The target is a DUF427 domain-containing protein from Actinomycetes.

Target sequence: MDALRSHRHVRIELDDVLLAETECPVLLFETGLPTRYYIDRTDIDFSHLKPSPTQTICPYKGITSGYWSVEIGERLHPDLAWTYRHPTISVVEIAGMVAFYNEKLDIYVDQALLSRPSTHFG

Starting binder sequence: GNFYLKMTKKQVIEWAKEKIKQLPSDAQKYLEKKDYFKKKNLSKEELELYNFYKYAYSMYVRMKNILKLLKEQKSSDDTEFKVFFGDP

In silico complex, binder last:
């Protein structure tokens, strides 16, 4: 499990609505999992994000300190984003940053739309 | 979506405590030998042993962090969590 500071341009959208855009993401690589793009809160449009009481534990990263659902028009997309305020020290780079589910929204890296990850491998 | 387990706060605490009990010998070996293992030209056996101790130490630190965070929460022992191995 590796966290890398990057200068790639990352833009995150759902239904053509911009949610986040940054030139300084942290890329989190976990074996067998899609790359997660952690984004500084200052680069996120929280007007579309609704706080959620969901809390999850990853034995490798720690306990999430927040989740957000995405609301676009009248549709609520539950629990699409999360954050770790106090991750394990080995991935301290992600502390307080926000990641989004690649599987459920559109992520552009250097203007190229990423393929949504398959859930088949699990 | 990945599979997850539903666990109460009490269950996660006991799981973390049990993991901490299983790891202390190997985690301690990492702390004692880490500078030796940073030498160039480790044998294959030395490299495998280093990676084993490093993994044990990493898991020990992770379990200690989870336990600390749960003990600091003012939630009840019956609070439920989704536990994912990997994501989110």
């Amino acid at each position: 499990m590796d966290a890398l500071r990057s200068h790639r341009h990352v833009r995150i959208e759902l239904d053509d609505v911009l949610l986040a855009e940054t030139e300084c993401p942290v890329l989190l690589f976990e074996t067998g999992l899609p790359t997660r793009y952690y984004i500084d809160r200052t680069d996120i449009d929280f007007s579309h994000l609704k706080p959620s009481p969901t809390q999850t534990i990853c034995p490798y990263k720690g306990i999430t300190s927040g989740y957000w659902s995405v609301e676009i028009g009248e549709r609520l997309h539950p629990d699409l984003a999360w954050t770790y305020r106090h991750p394990t020290i080995s991935v301290v780079e992600i502390a307080g940053m926000v990641a989004f589910y690649n599987e459920k929204l559109d992520i552009y890296v250097d203007q190229a739309l990423l393929s949504r990850p398959s859930t088949h491998f699990g | 979506g990945n599979f997850y387990l539903k666990m109460t706060k009490k269950q996660v605490i006991e799981w973390a405590k049990e993991k901490i009990k299983q790891l202390p010998s190997d985690a301690q070996k990492y702390l004692e030998k880490k500078d030796y293992f940073k030498k160039k030209n480790l044998s294959k056996e030395e490299l495998e042993l280093y990676n084993f101790y490093k993994y044990a130490y990493s898991m020990y630190v992770r379990m200690k962090n989870i336990l600390k965070l749960l003990k600091e929460q003012k939630s009840s022992d019956d609070t439920e969590f989704k536990v994912f191995f990997g994501d989110p």

Every structure here is computed, and every change in binding is a prediction rather than a measurement.

The first variant carries R62Y, and its predicted affinity is far lower than that of the starting design, our initial baseline. Arg62, in the binder's third helix, hydrogen-bonds to the backbone of target Tyr60 and lies against Tyr60 and Thr88. With tyrosine, the complex cannot be modelled reliably. A rigid ring may be unable to reach the backbone as the flexible arginine does.

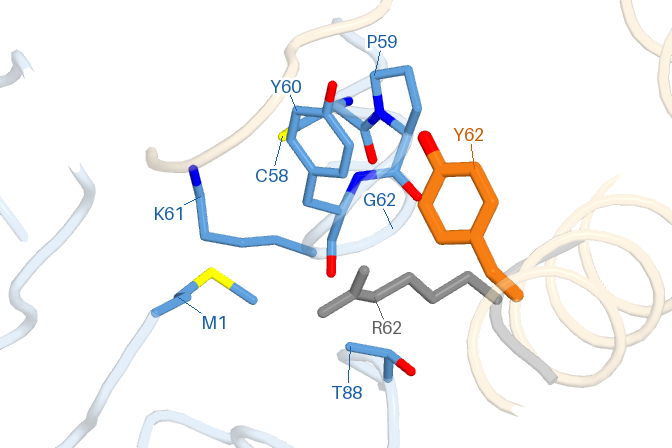
R62Y laid onto the earlier design's pose near target Pro59, Tyr60 and Thr88, with the old side chain gray, the new one orange and target residues blue. Each close-up shows one of several predicted models, with close polar atoms joined by dashes; only those that persist from model to model count as bonds in the text.

M63I, at the next position, is expected to reduce affinity sharply. Binder Met63 rests on target Pro59, whereas the isoleucine variant has no dependable placement on the target. Both side chains are hydrophobic, so shape is the likelier issue: isoleucine is shorter and branches close to the backbone.

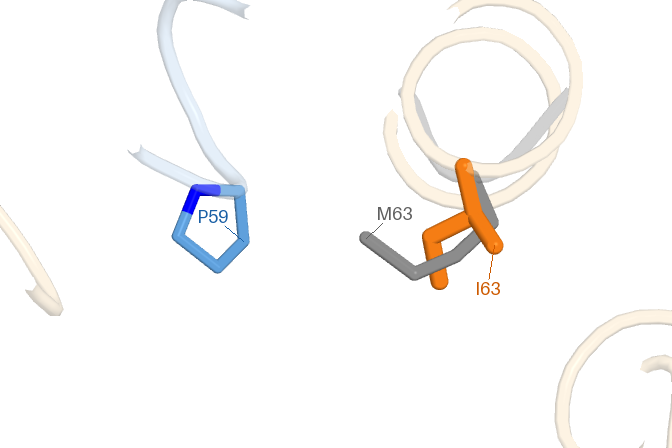
M63I beside target Pro59.

With N2P, in the binder's N-terminal loop, predicted affinity rises greatly. Asn2 only grazes target Gly122, Pro2 has no lasting contact, and binder Phe85 loses touch with target Tyr60. These contacts do not explain the gain, though proline might help by stiffening the loop. N2P is carried forward into the baseline.

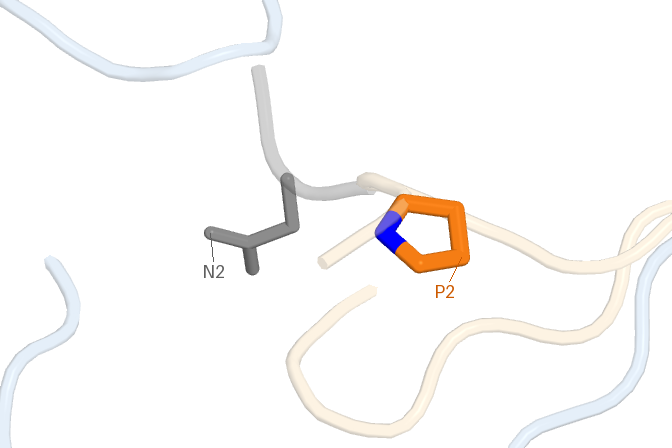
N2P, with the old binder laid onto the new pose and no target residue close enough to draw.

F81A gives a much lower predicted affinity. Phe81, in the binder's second strand, covers target Gln55 and Ile57, and with alanine no trustworthy complex emerges. Cutting the ring back to a methyl group probably removes nonpolar surface needed to seat this strand.

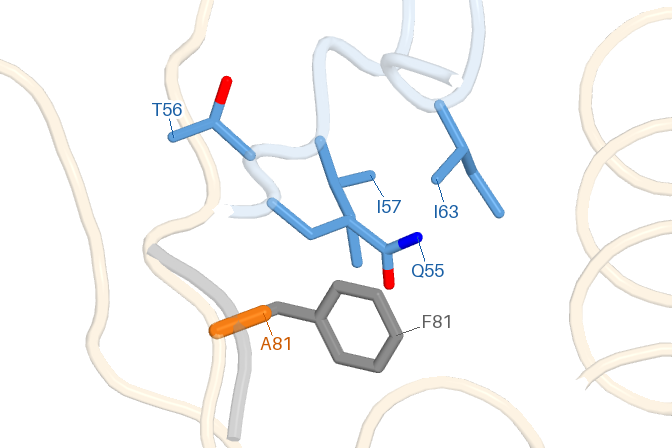
F81A with target Gln55, Thr56, Ile57 and Ile63.

Predicted affinity falls steeply with L69R, in the third helix. Arginine touches the same target residues as leucine, Ile63 and His86, but binder Asn65 loses its hydrogen bond to the His86 backbone and instead leans on target Thr88. A charge beside the nonpolar Ile63 may be costly even though the contact survives.

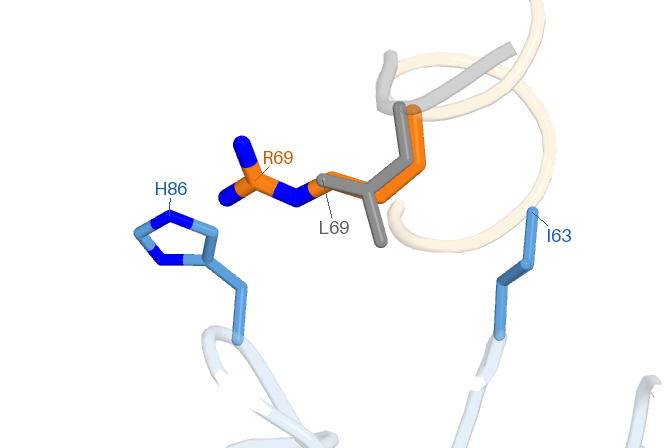
L69R with target Ile63 and His86.

R62Y is tried again, now with Pro2 present, and is expected to reduce affinity greatly. Binder Arg62's hydrogen bond and packing around target Tyr60 and Thr88 once more give way to an uncertain complex. Whatever Pro2 contributes, it does not compensate for tyrosine here.

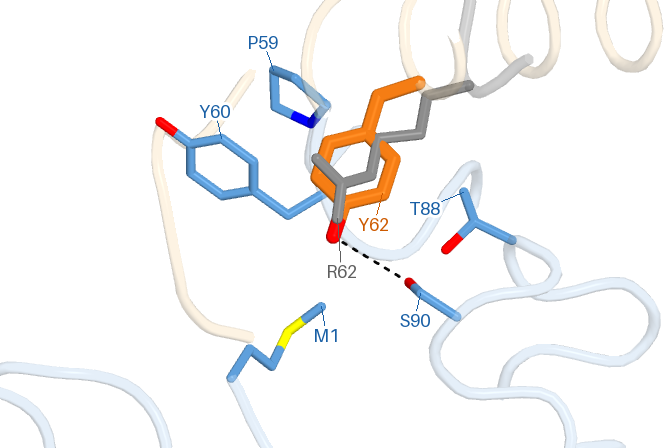
R62Y with target Met1, Pro59, Tyr60, Thr88 and Ser90.

For Q73M, in the loop after the third helix, predicted affinity is far lower. Binder Gln73 hydrogen-bonds to target Gln55, which methionine merely brushes. Binder Phe3 also leaves target His120, and binder Ile66 leaves target Ile63. Methionine has a similar length but lacks the amide, suggesting that the polar tip is what matters.

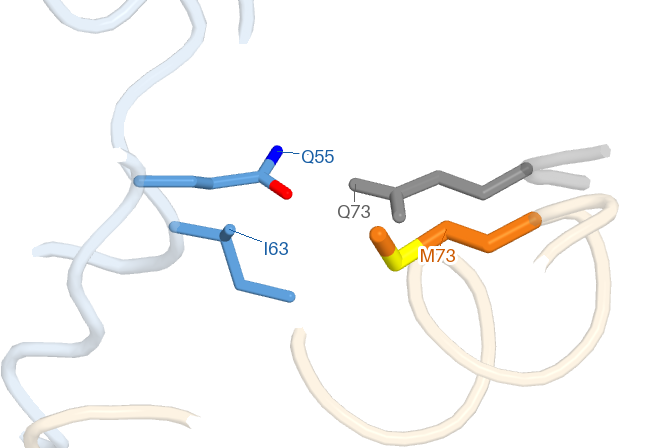
Q73M with target Gln55 and Ile63.

R62N is expected to enhance affinity. Where arginine bonds to the backbone of target Tyr60, asparagine bonds to that of Cys58, Pro59 and Gly62, while nestling against Pro59, Tyr60, Lys61 and Thr88. A short amide that both donates and accepts hydrogen bonds seems to fit this turn better than long arginine or bulky tyrosine.

Elsewhere, binder Lys54 gains a salt bridge to target Asp2, and binder Tyr55 gains packing and a hydrogen bond with target Met1. The baseline now carries N2P and R62N.

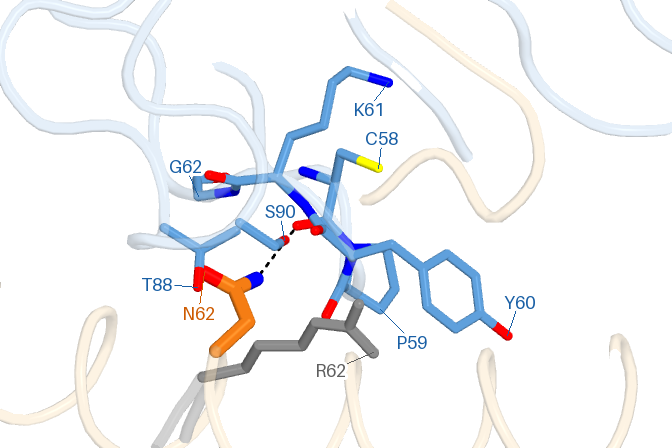
R62N with target Cys58, Pro59, Tyr60, Lys61, Gly62 and Thr88.

K82R, in the second strand, lowers predicted affinity. Either residue pairs through its backbone with target Gln55 and Ile57 and touches Thr56, so the local contacts offer no explanation. The losses lie elsewhere: binder Phe3, Met59 and Phe84 part from target His120, Pro59 and Phe121, respectively. Keeping the charge does not guarantee keeping the fit.

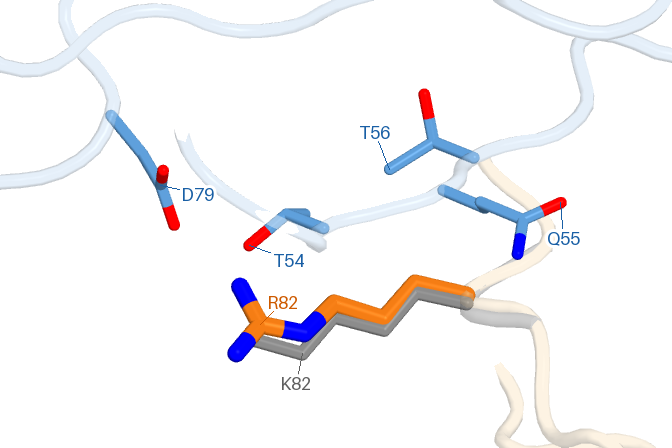
K82R with target Thr54, Gln55, Thr56 and Asp79.

Predicted affinity falls with Y55H, in the third helix. Binder Tyr55 hydrogen-bonds to the backbone of target Met1 and Thr31 and lies against both, as well as Tyr60. Histidine keeps only the Tyr60 contact, probably because it lacks the reach of tyrosine and its hydroxyl. The binder's Lys54 salt bridge and its Met59 contact with target Pro59 also disappear.

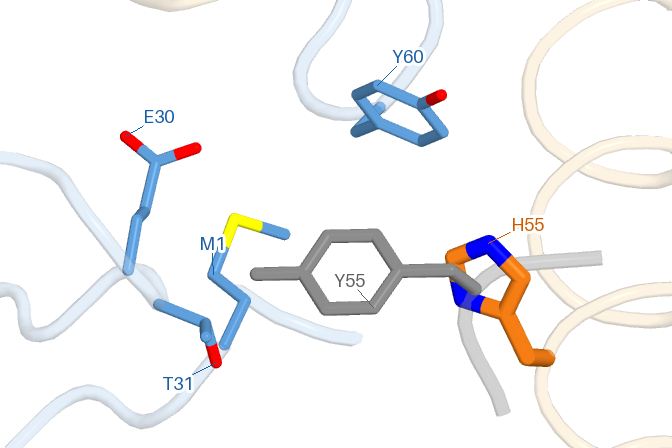
Y55H with target Met1, Glu30, Thr31 and Tyr60.

The F85I variant has lower predicted affinity than the baseline. Phe85, in the binder's C-terminal loop, meets target Pro59, but isoleucine holds no consistent contact. Binder Pro88 also loses target Tyr101, while binder Tyr55 gains a hydrogen bond to target Thr31. Aromatic faces stack well against proline, which may be why a smaller aliphatic group falls short.

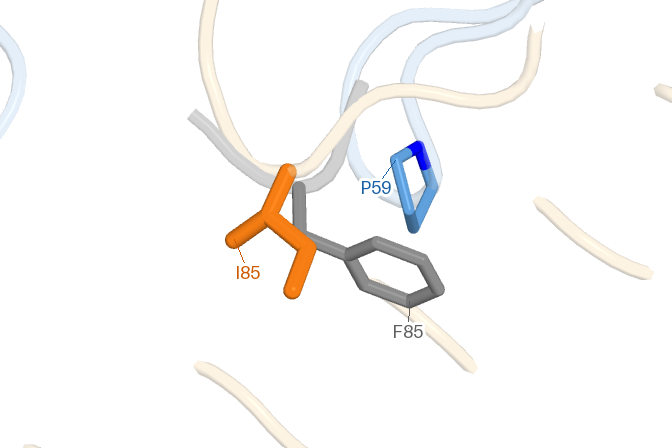
F85I beside target Pro59.

N65H, in the third helix, leaves predicted affinity about the same. Histidine keeps asparagine's hydrogen bond to the backbone of target His86, adds one to the Pro87 backbone, and touches His86, Pro87 and Thr88. Meanwhile, binder Lys54 and Tyr55 let go of target Asp2 and Met1. The gains and losses plausibly cancel, and the baseline keeps Asn65.

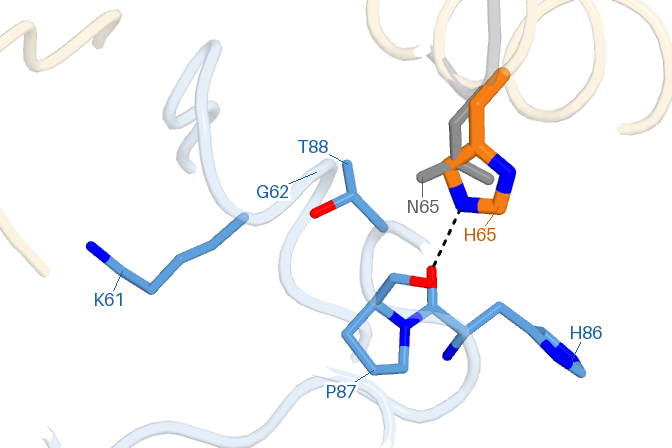
N65H with target His86, Pro87 and Thr88.

L70M, further along that helix, is expected to reduce affinity. Leucine sits against target Ile63, whereas methionine only skims Ile57. Binder Pro2, Lys54 and Ser58 find new partners in target Tyr101, Ile89 and Ser90, but the Lys54 salt bridge goes, as do the contacts of binder Phe3 and Val12 with target His120 and Ile57. Such scattered changes suggest that the binder shifts without leucine's compact fit.

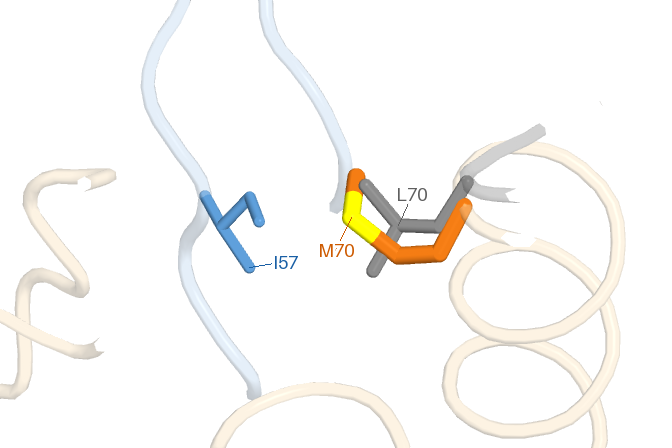
L70M beside target Ile57, with the old binder laid onto the new pose.

With P88A, at the binder's C-terminus, predicted affinity is lower. Pro88 lies among target Trp82, Tyr101 and Phe121, and its backbone hydrogen-bonds to Lys61 and Tyr84. Alanine retains only the Tyr84 bond, and binder Tyr55 no longer rests on target Met1. The proline ring probably both fills this aromatic niche and orients the end of the chain.

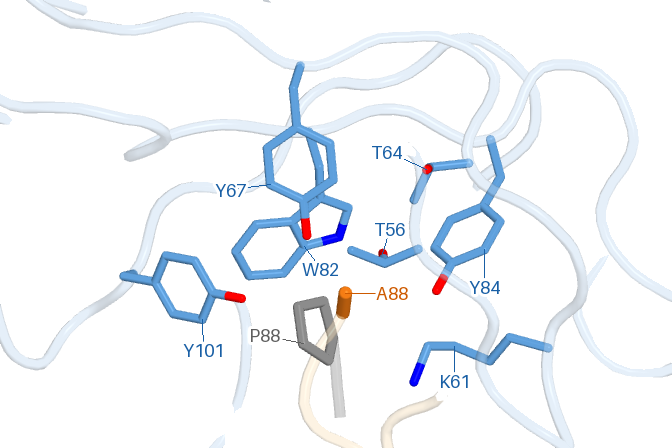
P88A with target Lys61, Trp82, Tyr84 and Tyr101.

F81R brings a large fall in predicted affinity. In this baseline, binder Phe81 spans target Gln55, Ile57 and Ile63, while arginine touches only Ile57. New contacts form with target Ile89, Ser90 and Ile57, but binder Phe3, Lys54 and Tyr55 lose contacts with target His120, Asp2 and Met1. Together with F81A, this suggests a need for a broad nonpolar face, which length alone cannot supply.

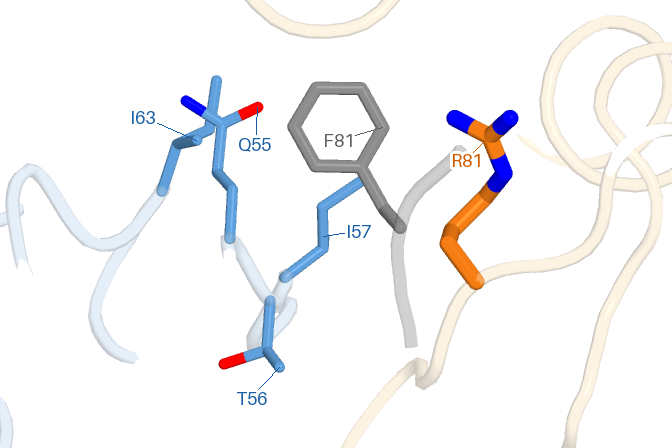
F81R with target Gln55, Thr56, Ile57 and Ile63.

Predicted affinity is lower for V83Y, in the same strand. Tyrosine meets target Ile57 and Pro59 as valine does, but neighbouring binder Phe84 loses its backbone pairing with Ile57. Binder Trp15 gains contact with Ile57, and binder Tyr55 leaves target Met1 while gaining a bond to Thr31. The larger ring may wedge the paired strands apart.

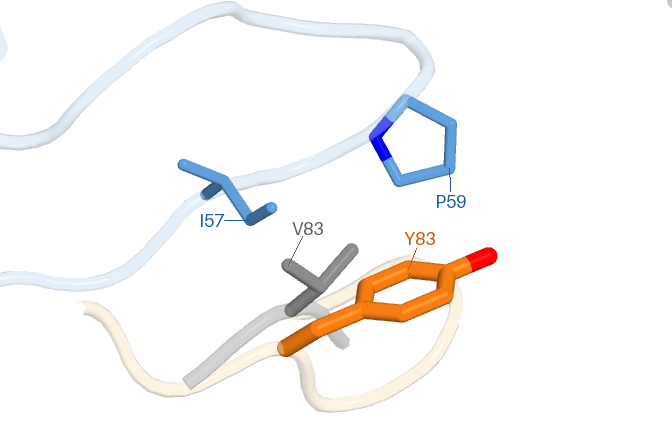
V83Y with target Ile57 and Pro59.

P88W is expected to reduce affinity severely. Tryptophan touches target His120, giving up all of proline's hydrogen bonds and aromatic neighbours. Binder Lys54 loses its salt bridge, and binder Tyr55 loses contacts with target Met1 and Thr31. The niche that alanine seems to underfill appears too small for tryptophan.

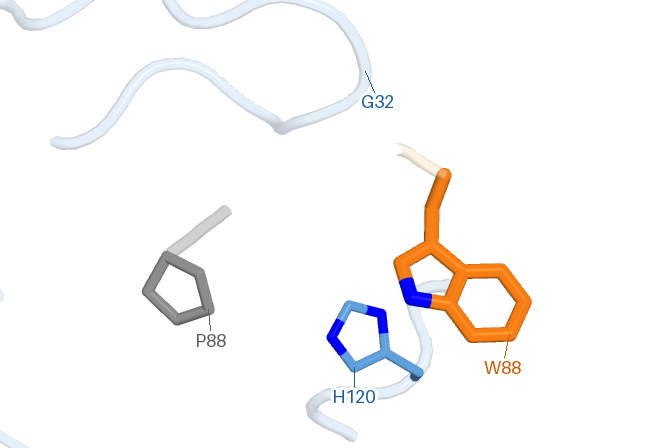
P88W with target Gly32 and His120, the old binder laid onto the new pose.

The best design overall carries N2P and R62N. Its predicted affinity is far higher than the starting design's, and its interface is modelled with confidence.

Final binder sequence: GPFYLKMTKKQVIEWAKEKIKQLPSDAQKYLEKKDYFKKKNLSKEELELYNFYKYAYSMYVNMKNILKLLKEQKSSDDTEFKVFFGDP

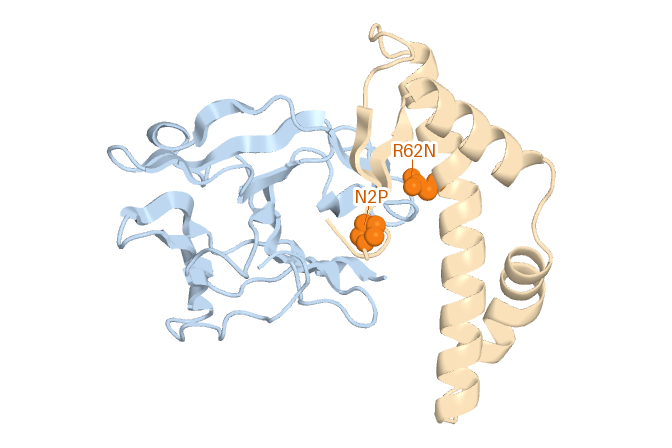
The final complex, with the target pale blue, the binder pale orange and the side chains that differ from the start as orange spheres.

The predictions favor a binder that wraps the target's stretch from Gln55 to Ile63. Binder residues 82 and 84 pair with its backbone, while Phe81, Val83, Phe85, Met63, Leu69 and Leu70 cover the nonpolar target residues Ile57, Pro59 and Ile63. Shape appears to matter as much as hydrophobicity, with aromatic rings preferred at binder positions 81 and 85, a small side chain at 83, methionine at 63 and leucine at 69 and 70.

For polar contacts, the predictions favor binder Asn62 against the target's backbone turn, Gln73 beside target Gln55, and Tyr55 reaching target Met1 and Thr31. Binder position 65 accepts asparagine or histidine for bonding to the backbone of target His86. Proline is preferred at binder position 88, in the aromatic niche, and at position 2, for reasons the contacts leave open.

The changes to avoid, by these predictions, are arginine at the nonpolar binder positions 69 and 81, bulky rings at 62, 83 and 88, and trimming the side chains at 55, 81, 85 and 88. Even conservative edits such as K82R and L70M are expected to reduce affinity, so each needs judging across the whole interface.